A minibinder against an S24 family peptidase, mutation by mutation

The starting design is a 68-residue minibinder modelled against an S24 family peptidase from Desulfovibrionaceae. All structures and effects described here are model predictions, and none has been checked by experiment.

Target: RKGNPRDMVLMRVSGDSMEPEIMDNDIVLIDQGKRDVTPGRLYAIGFDEAIYLKRIDILPGKVILKSTNAAYPPVELDTRGDCEDAFRVIGRVLGCGREYK

Starting binder: MDMELSPRAGVFSPEEEEELNRRIREVERRLRREARRRGEEVSATEVMLEALIEFYRARGEKFNELDL

The two are predicted to dock like this:
């Protein structure tokens, strides 16, 4: 009866915006129970119909979504008003797995 | 391309899923024993991280913890 959104989930990564920290085809572990933002930490976020990986900084009146790959500039979102309609925090990324040979 | 996540089925093969689940149960049993001695709850975070680290290591691969 008492449901808590603490489910851990593994997801496949596609793309390069968090390279070299996280690489294309990595597997990430996400804790859906950790949705409170700690600035500078890595989160899975929902934006439109997709889920992205971003680091989140909080500033007065705005949120900054950052990529590790410098080729991707930061995205600023205005938090005055209904910023919840712009994006949703899915959970904190706890680790990633990569195949080696 | 901006990095996207896929929740698509088949992250691991059925055999790999079974092995991962086995390791999760083993780690949980061990950590529950330790937590019982301290009157605490089992940490799902610690169970999953430890199980995944062991799972990848057994395959000659690595699972990296990110700064928490």
């Amino acid at each position: 009866r008492k449901g808590n959104p603490r489910d851990m989930v593994l997801m496949r990564v596609s793309g390069d915006s968090m390279e070299p920290e996280i690489m294309d085809n990595d597997i990430v572990l996400i804790d859906q129970g950790k949705r409170d933002v700690t600035p500078g930490r890595l989160y899975a976020i929902g934006f439109d119909e997709a889920i992205y990986l971003k680091r989140i900084d909080i500033l007065p009146g705005k949120v900054i979504l950052k990529s590790t790959n410098a080729a991707y500039p930061p995205v600023e979102l205005d938090t005055r008003g209904d910023c919840e309609d712009a994006f949703r925090v899915i959970g904190r990324v706890l680790g990633c797995g990569r195949e080696y040979k | 391309m901006d990095m996207e996540l896929s929740p698509r089925a088949g992250v691991f093969s059925p055999e790999e899923e079974e092995e991962l689940n086995r390791r999760i149960r083993e780690v949980e049993r061990r950590l529950r024993r330790e937590a019982r001695r301290r009157g605490e709850e089992v940490s799902a975070t610690e169970v999953m991280l430890e199980a995944l680290i062991e799972f990848y290591r057994a395959r000659g691969e690595k699972f990296n913890e990110l700064d928490l």

The binder lays a strand along each of two stretches of the target. Its first strand pairs with target R12 and S14, while binder M3 and L5 rest among hydrophobic side chains. Its second strand and tail follow target L94 through R98. Between these segments, the binder's second helix covers target M8, L10 and L29.

1. Problem: What does S6Y do in the binder's first strand? Solution: Predicted binding is about the same. S6 makes a backbone hydrogen bond with target R12, whereas Y6 finds no lasting contact, and binder M1 loses its backbone pairing with target D16. The contacts do not explain why these losses cost so little. S6 stays.

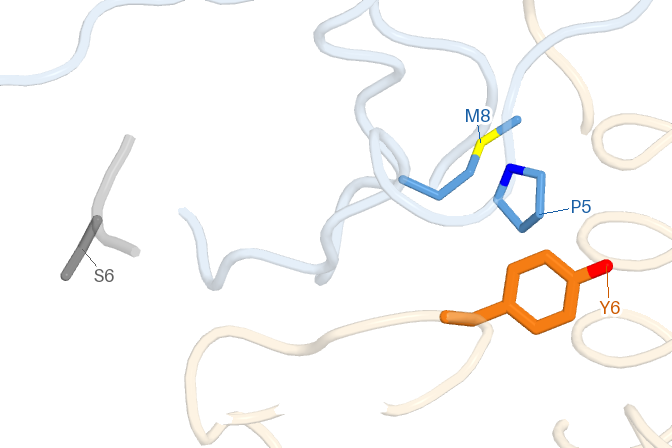
S6Y near target P5 and M8, with the old binder laid onto the new pose, the old side chain in gray, the new one in orange and target residues in blue. In every panel, a dashed line is a polar contact in that particular model; the description keeps to bonds found in a majority of the models.

2. Problem: How does F63Y fare in the second strand? Solution: It is predicted to impair binding. Both rings lie against target G95, C96 and G97, and tyrosine adds hydrogen bonds to the backbone of target I27, L29 and G95. Those bonds may not repay the cost of stripping water from the hydroxyl. F63 stays.

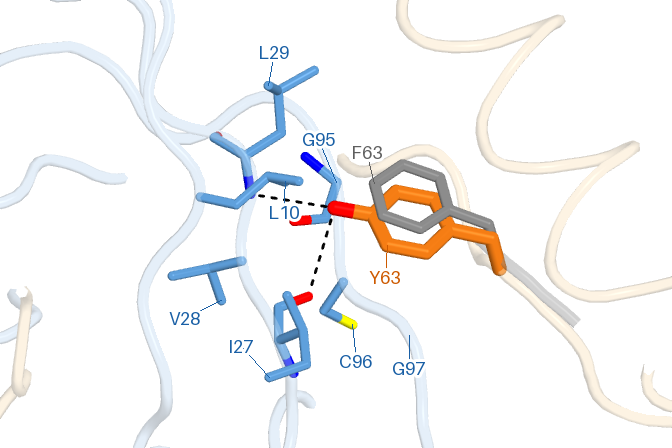
F63Y beside target L10, I27 to L29 and G95 to G97.

3. Problem: What follows from V11A, in the loop after the first strand? Solution: This mutation is predicted to improve binding. Valine leans on target I27 and hydrogen-bonds through its backbone to R12, while alanine only grazes them. Elsewhere, binder M1 gains contact with target S14, and binder L68 with target R41. A smaller side chain may let the binder settle more comfortably. The mutant becomes the working design.

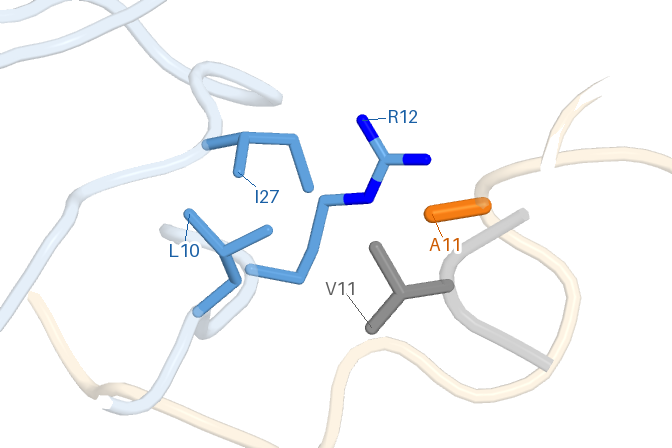
V11A with target L10, R12 and I27.

4. Problem: What about S6R? Solution: Predicted binding hardly moves. Arginine keeps the backbone bond to target R12, lies against that residue and adds a hydrogen bond to target S14. Small packing gains and losses elsewhere accompany it, and the working design keeps serine.

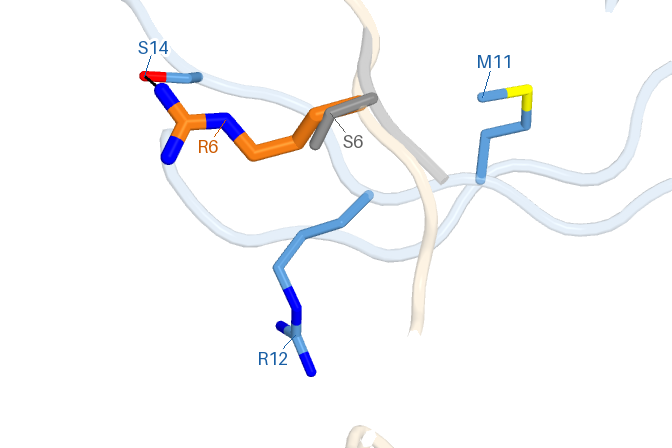
S6R alongside target M11, R12 and S14.

5. Problem: How does the binder's second helix respond to T45L? Solution: The mutation is predicted to impair binding severely. T45 hydrogen-bonds to the backbone of target K2, and leucine trades this for packing against target M8 and L94. Threonine's small, polar side chain probably suits this spot near the helix's start, where leucine may crowd the target. T45 is retained.

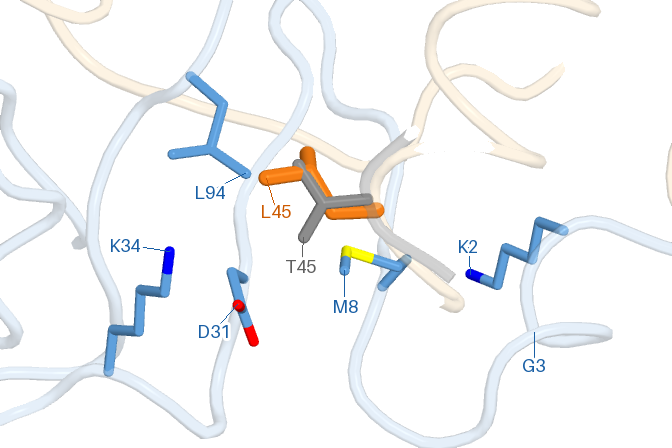
T45L among target K2, G3, M8, D31, K34 and L94.

6. Problem: What is the effect of L52F, further along that helix? Solution: Binding is predicted to weaken. Either side chain touches target L10 and L29, but with the ring present, binder L49 loses target L29 and the tail's contacts rearrange. The extra bulk seems to disturb neighbors without reaching anything new, so leucine stays.

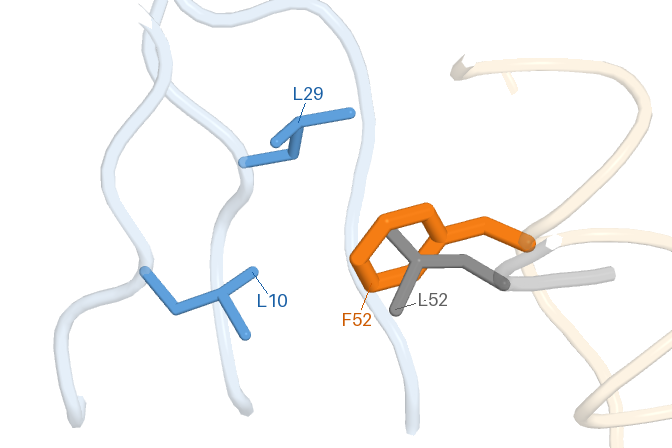
L52F against target L10 and L29.

7. Problem: What happens with D2Y, near the binder's N-terminus? Solution: This mutant has weaker predicted binding. Aspartate forms a salt bridge with target K54, hydrogen-bonds to S17 and touches Y52 and Y72. Tyrosine keeps only the Y52 contact, and binder M1 loses its bonds to target D16. The site appears to favor a short acidic group, and D2 remains.

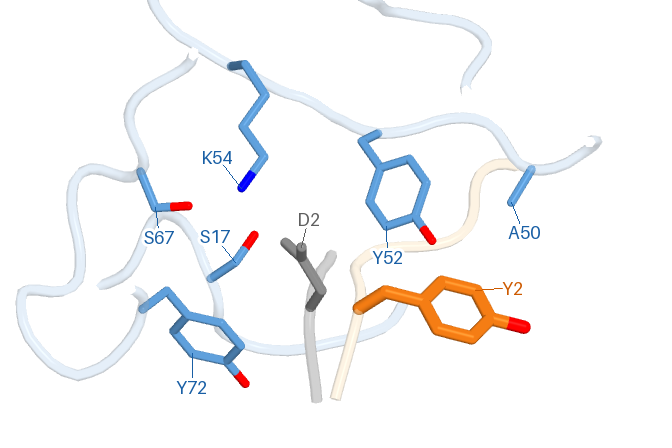
D2Y with target S17, A50, Y52, K54, S67 and Y72.

8. Problem: How does A44S fare at the start of the second helix? Solution: It leaves predicted binding essentially unchanged. Alanine bonds to the backbone of target K2 and nestles against G3, N4 and P5. Serine bonds to target G3 instead and still touches P5. Either small residue seems to fit, and alanine is kept.

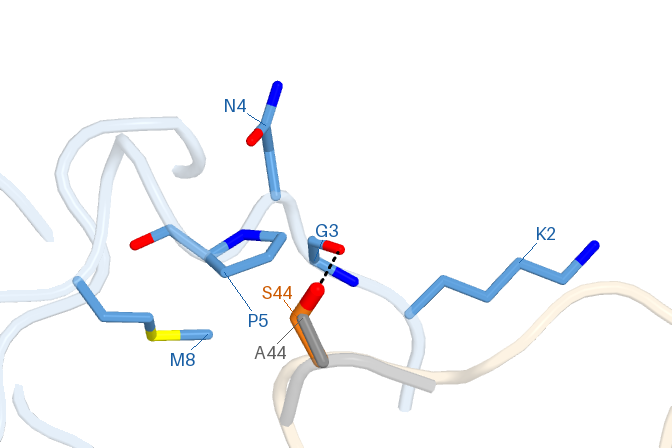
A44S next to target K2 to P5 and M8.

9. Problem: What does Y56Q do late in the same helix? Solution: Predicted binding falls sharply. Y56 rests on target G97, but the mutant cannot be placed on the target with confidence, so its contacts are unknown. Glycine leaves a flat patch of exposed backbone, which a ring plausibly covers better than a flexible, polar glutamine. Y56 stays.

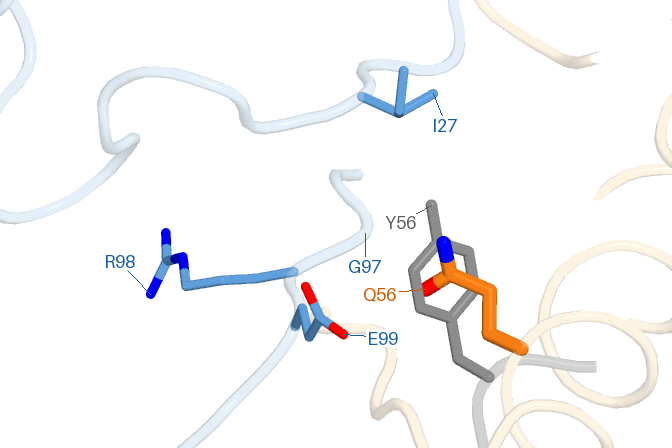
Y56Q near target I27, G97, R98 and E99.

10. Problem: What comes of E4L in the first strand? Solution: Binding is predicted to stay much as it is. Both residues pair with the backbone of target S14 and touch Y52, suggesting that the negative charge contributes little. The mutation is not carried forward.

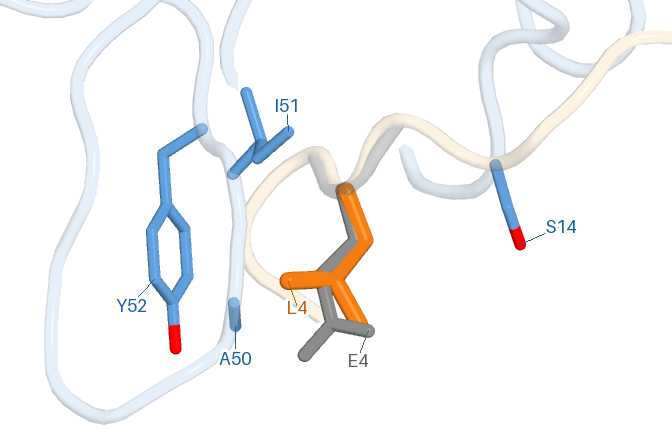
E4L with target S14, A50, I51 and Y52.

11. Problem: How about S43P, just before the second helix? Solution: There is no appreciable change in predicted binding. Serine touches target K2 and hydrogen-bonds to its backbone, while proline makes no persistent contact. Serine's hold on K2 therefore seems dispensable, though the working design is left as it is.

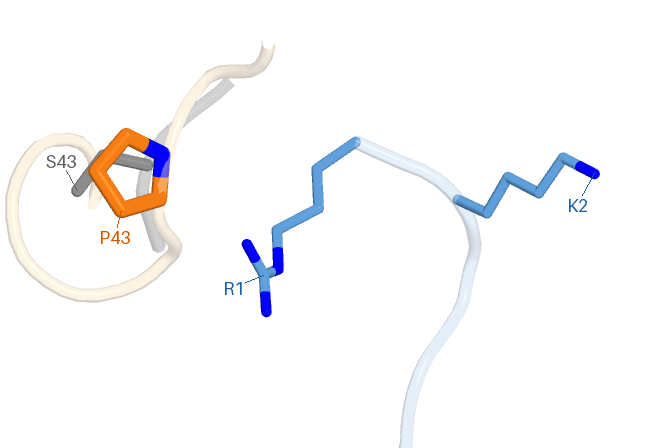
S43P near target R1 and K2.

12. Problem: What does F63D do in the second strand? Solution: It is predicted to impair binding greatly. The ring that covers target G95 to G97 is gone, and the mutant's placement is too uncertain to describe. A charge is probably costly on this sheltered surface, which fits the milder penalty for tyrosine. F63 is kept.

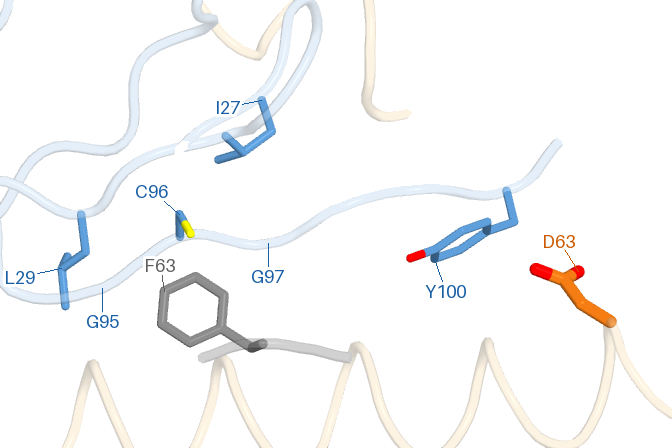
F63D laid onto the earlier design's pose, with target I27, L29, G95 to G97 and Y100.

13. Problem: How does S43D compare with the working design? Solution: Predicted binding improves. Aspartate still touches target K2, but the hydrogen bond moves to the backbone of G3. Binder A44 now pairs with target G3 too, and binder T45 reaches target L94. Aspartate often caps helices and may seat this one better, a gain that proline does not deliver. The mutation joins V11A in the working design.

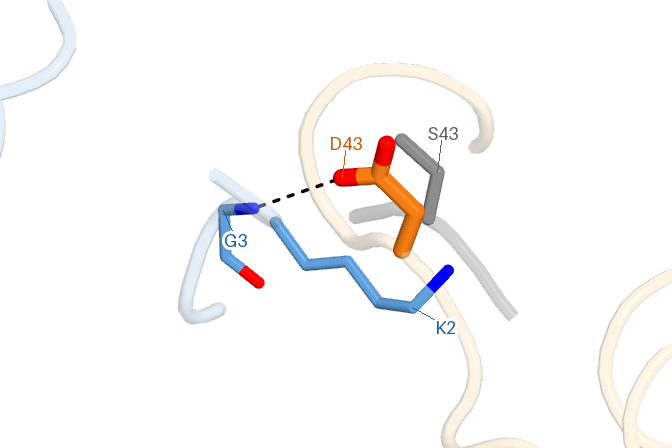
S43D beside target K2 and G3.

14. Problem: What is the result of M3L, just ahead of the first strand? Solution: The swap is predicted to impair binding. Methionine reaches past target V13 and M18 to I22 and M23. Leucine touches target S14 and L53 but loses D16, I22 and M23, and binder L5 loses target V28. The longer, unbranched chain probably fills this pocket better, so M3 stays.

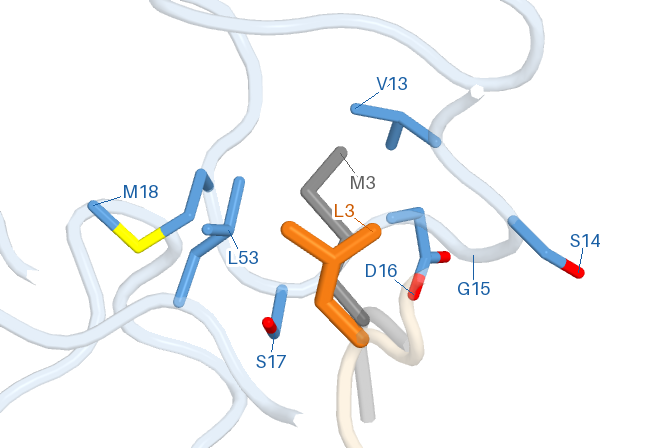
M3L among target V13 to M18 and L53.

15. Problem: What does L66I do in the binder's tail? Solution: It is predicted to improve binding. Both residues pair with the backbone of target L94 and touch G95. Isoleucine gives up packing on target L94 but reaches I22, L42 and C96, and binder D67 gains a backbone hydrogen bond to target R92. Branching close to the backbone may favor an extended chain and a snugger fit. The working design takes this mutation.

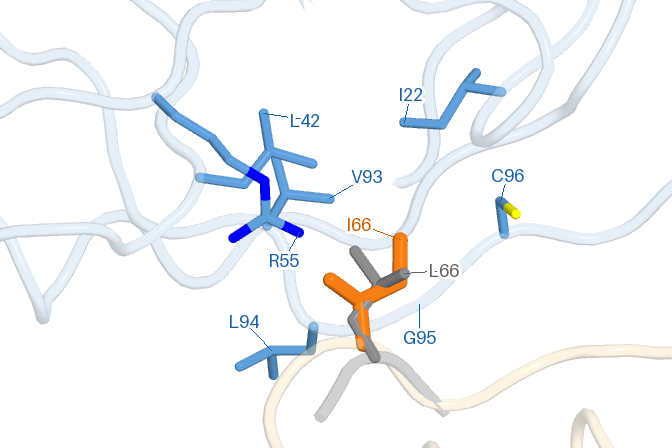
L66I with target I22, L42, R55 and V93 to C96.

16. Problem: How does S6R behave in the current working design? Solution: Once again, predicted binding is about the same. The backbone bond to target R12 persists, and arginine lies against that residue, though this brings like charges together. Packing and repulsion may offset each other. S6 stays.

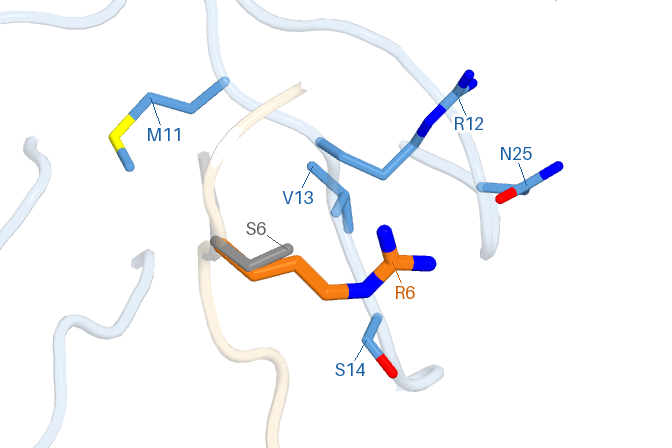
S6R with target M11 to S14 and N25.

The best design is V11A+S43D+L66I. It is predicted to bind far better than the starting design, and its interface is modelled with confidence.

Final binder: MDMELSPRAGAFSPEEEEELNRRIREVERRLRREARRRGEEVDATEVMLEALIEFYRARGEKFNEIDL

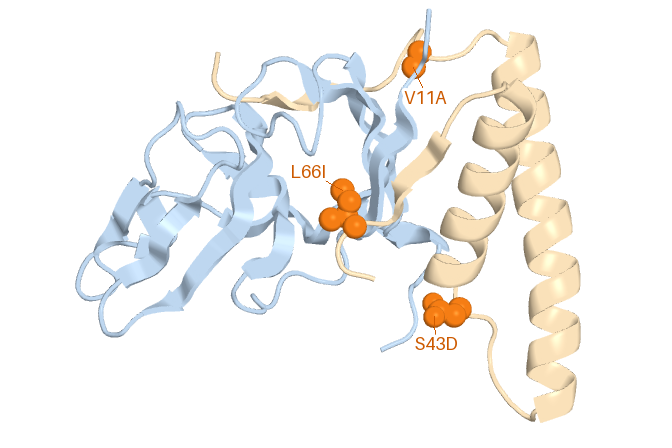
The final complex, with the target in pale blue, the binder in pale orange and side chains that differ from the start as orange spheres.

So what does this target want? The predictions favor a binder that pairs its backbone with the target at R12 and S14, and again at L94, C96 and R98. At the binder's N-terminus, they favor aspartate at 2 facing target K54 and methionine at 3 in the hydrophobic pocket, alongside L5, which is never varied. Over target G95 to G97, they favor the binder's Y56 and F63 rings, with isoleucine at 66 reaching target I22 and L42.

Elsewhere on the binder, the preferred choices are alanine at 11, aspartate at 43, a small residue at 44, threonine at 45 and leucine at 52. Positions 4 and 6 tolerate the mutations tried. The changes to avoid are added bulk at 45 or 52, tyrosine at 2, leucine at 3, a hydroxyl or charge at 63, and trading the ring at 56 for glutamine.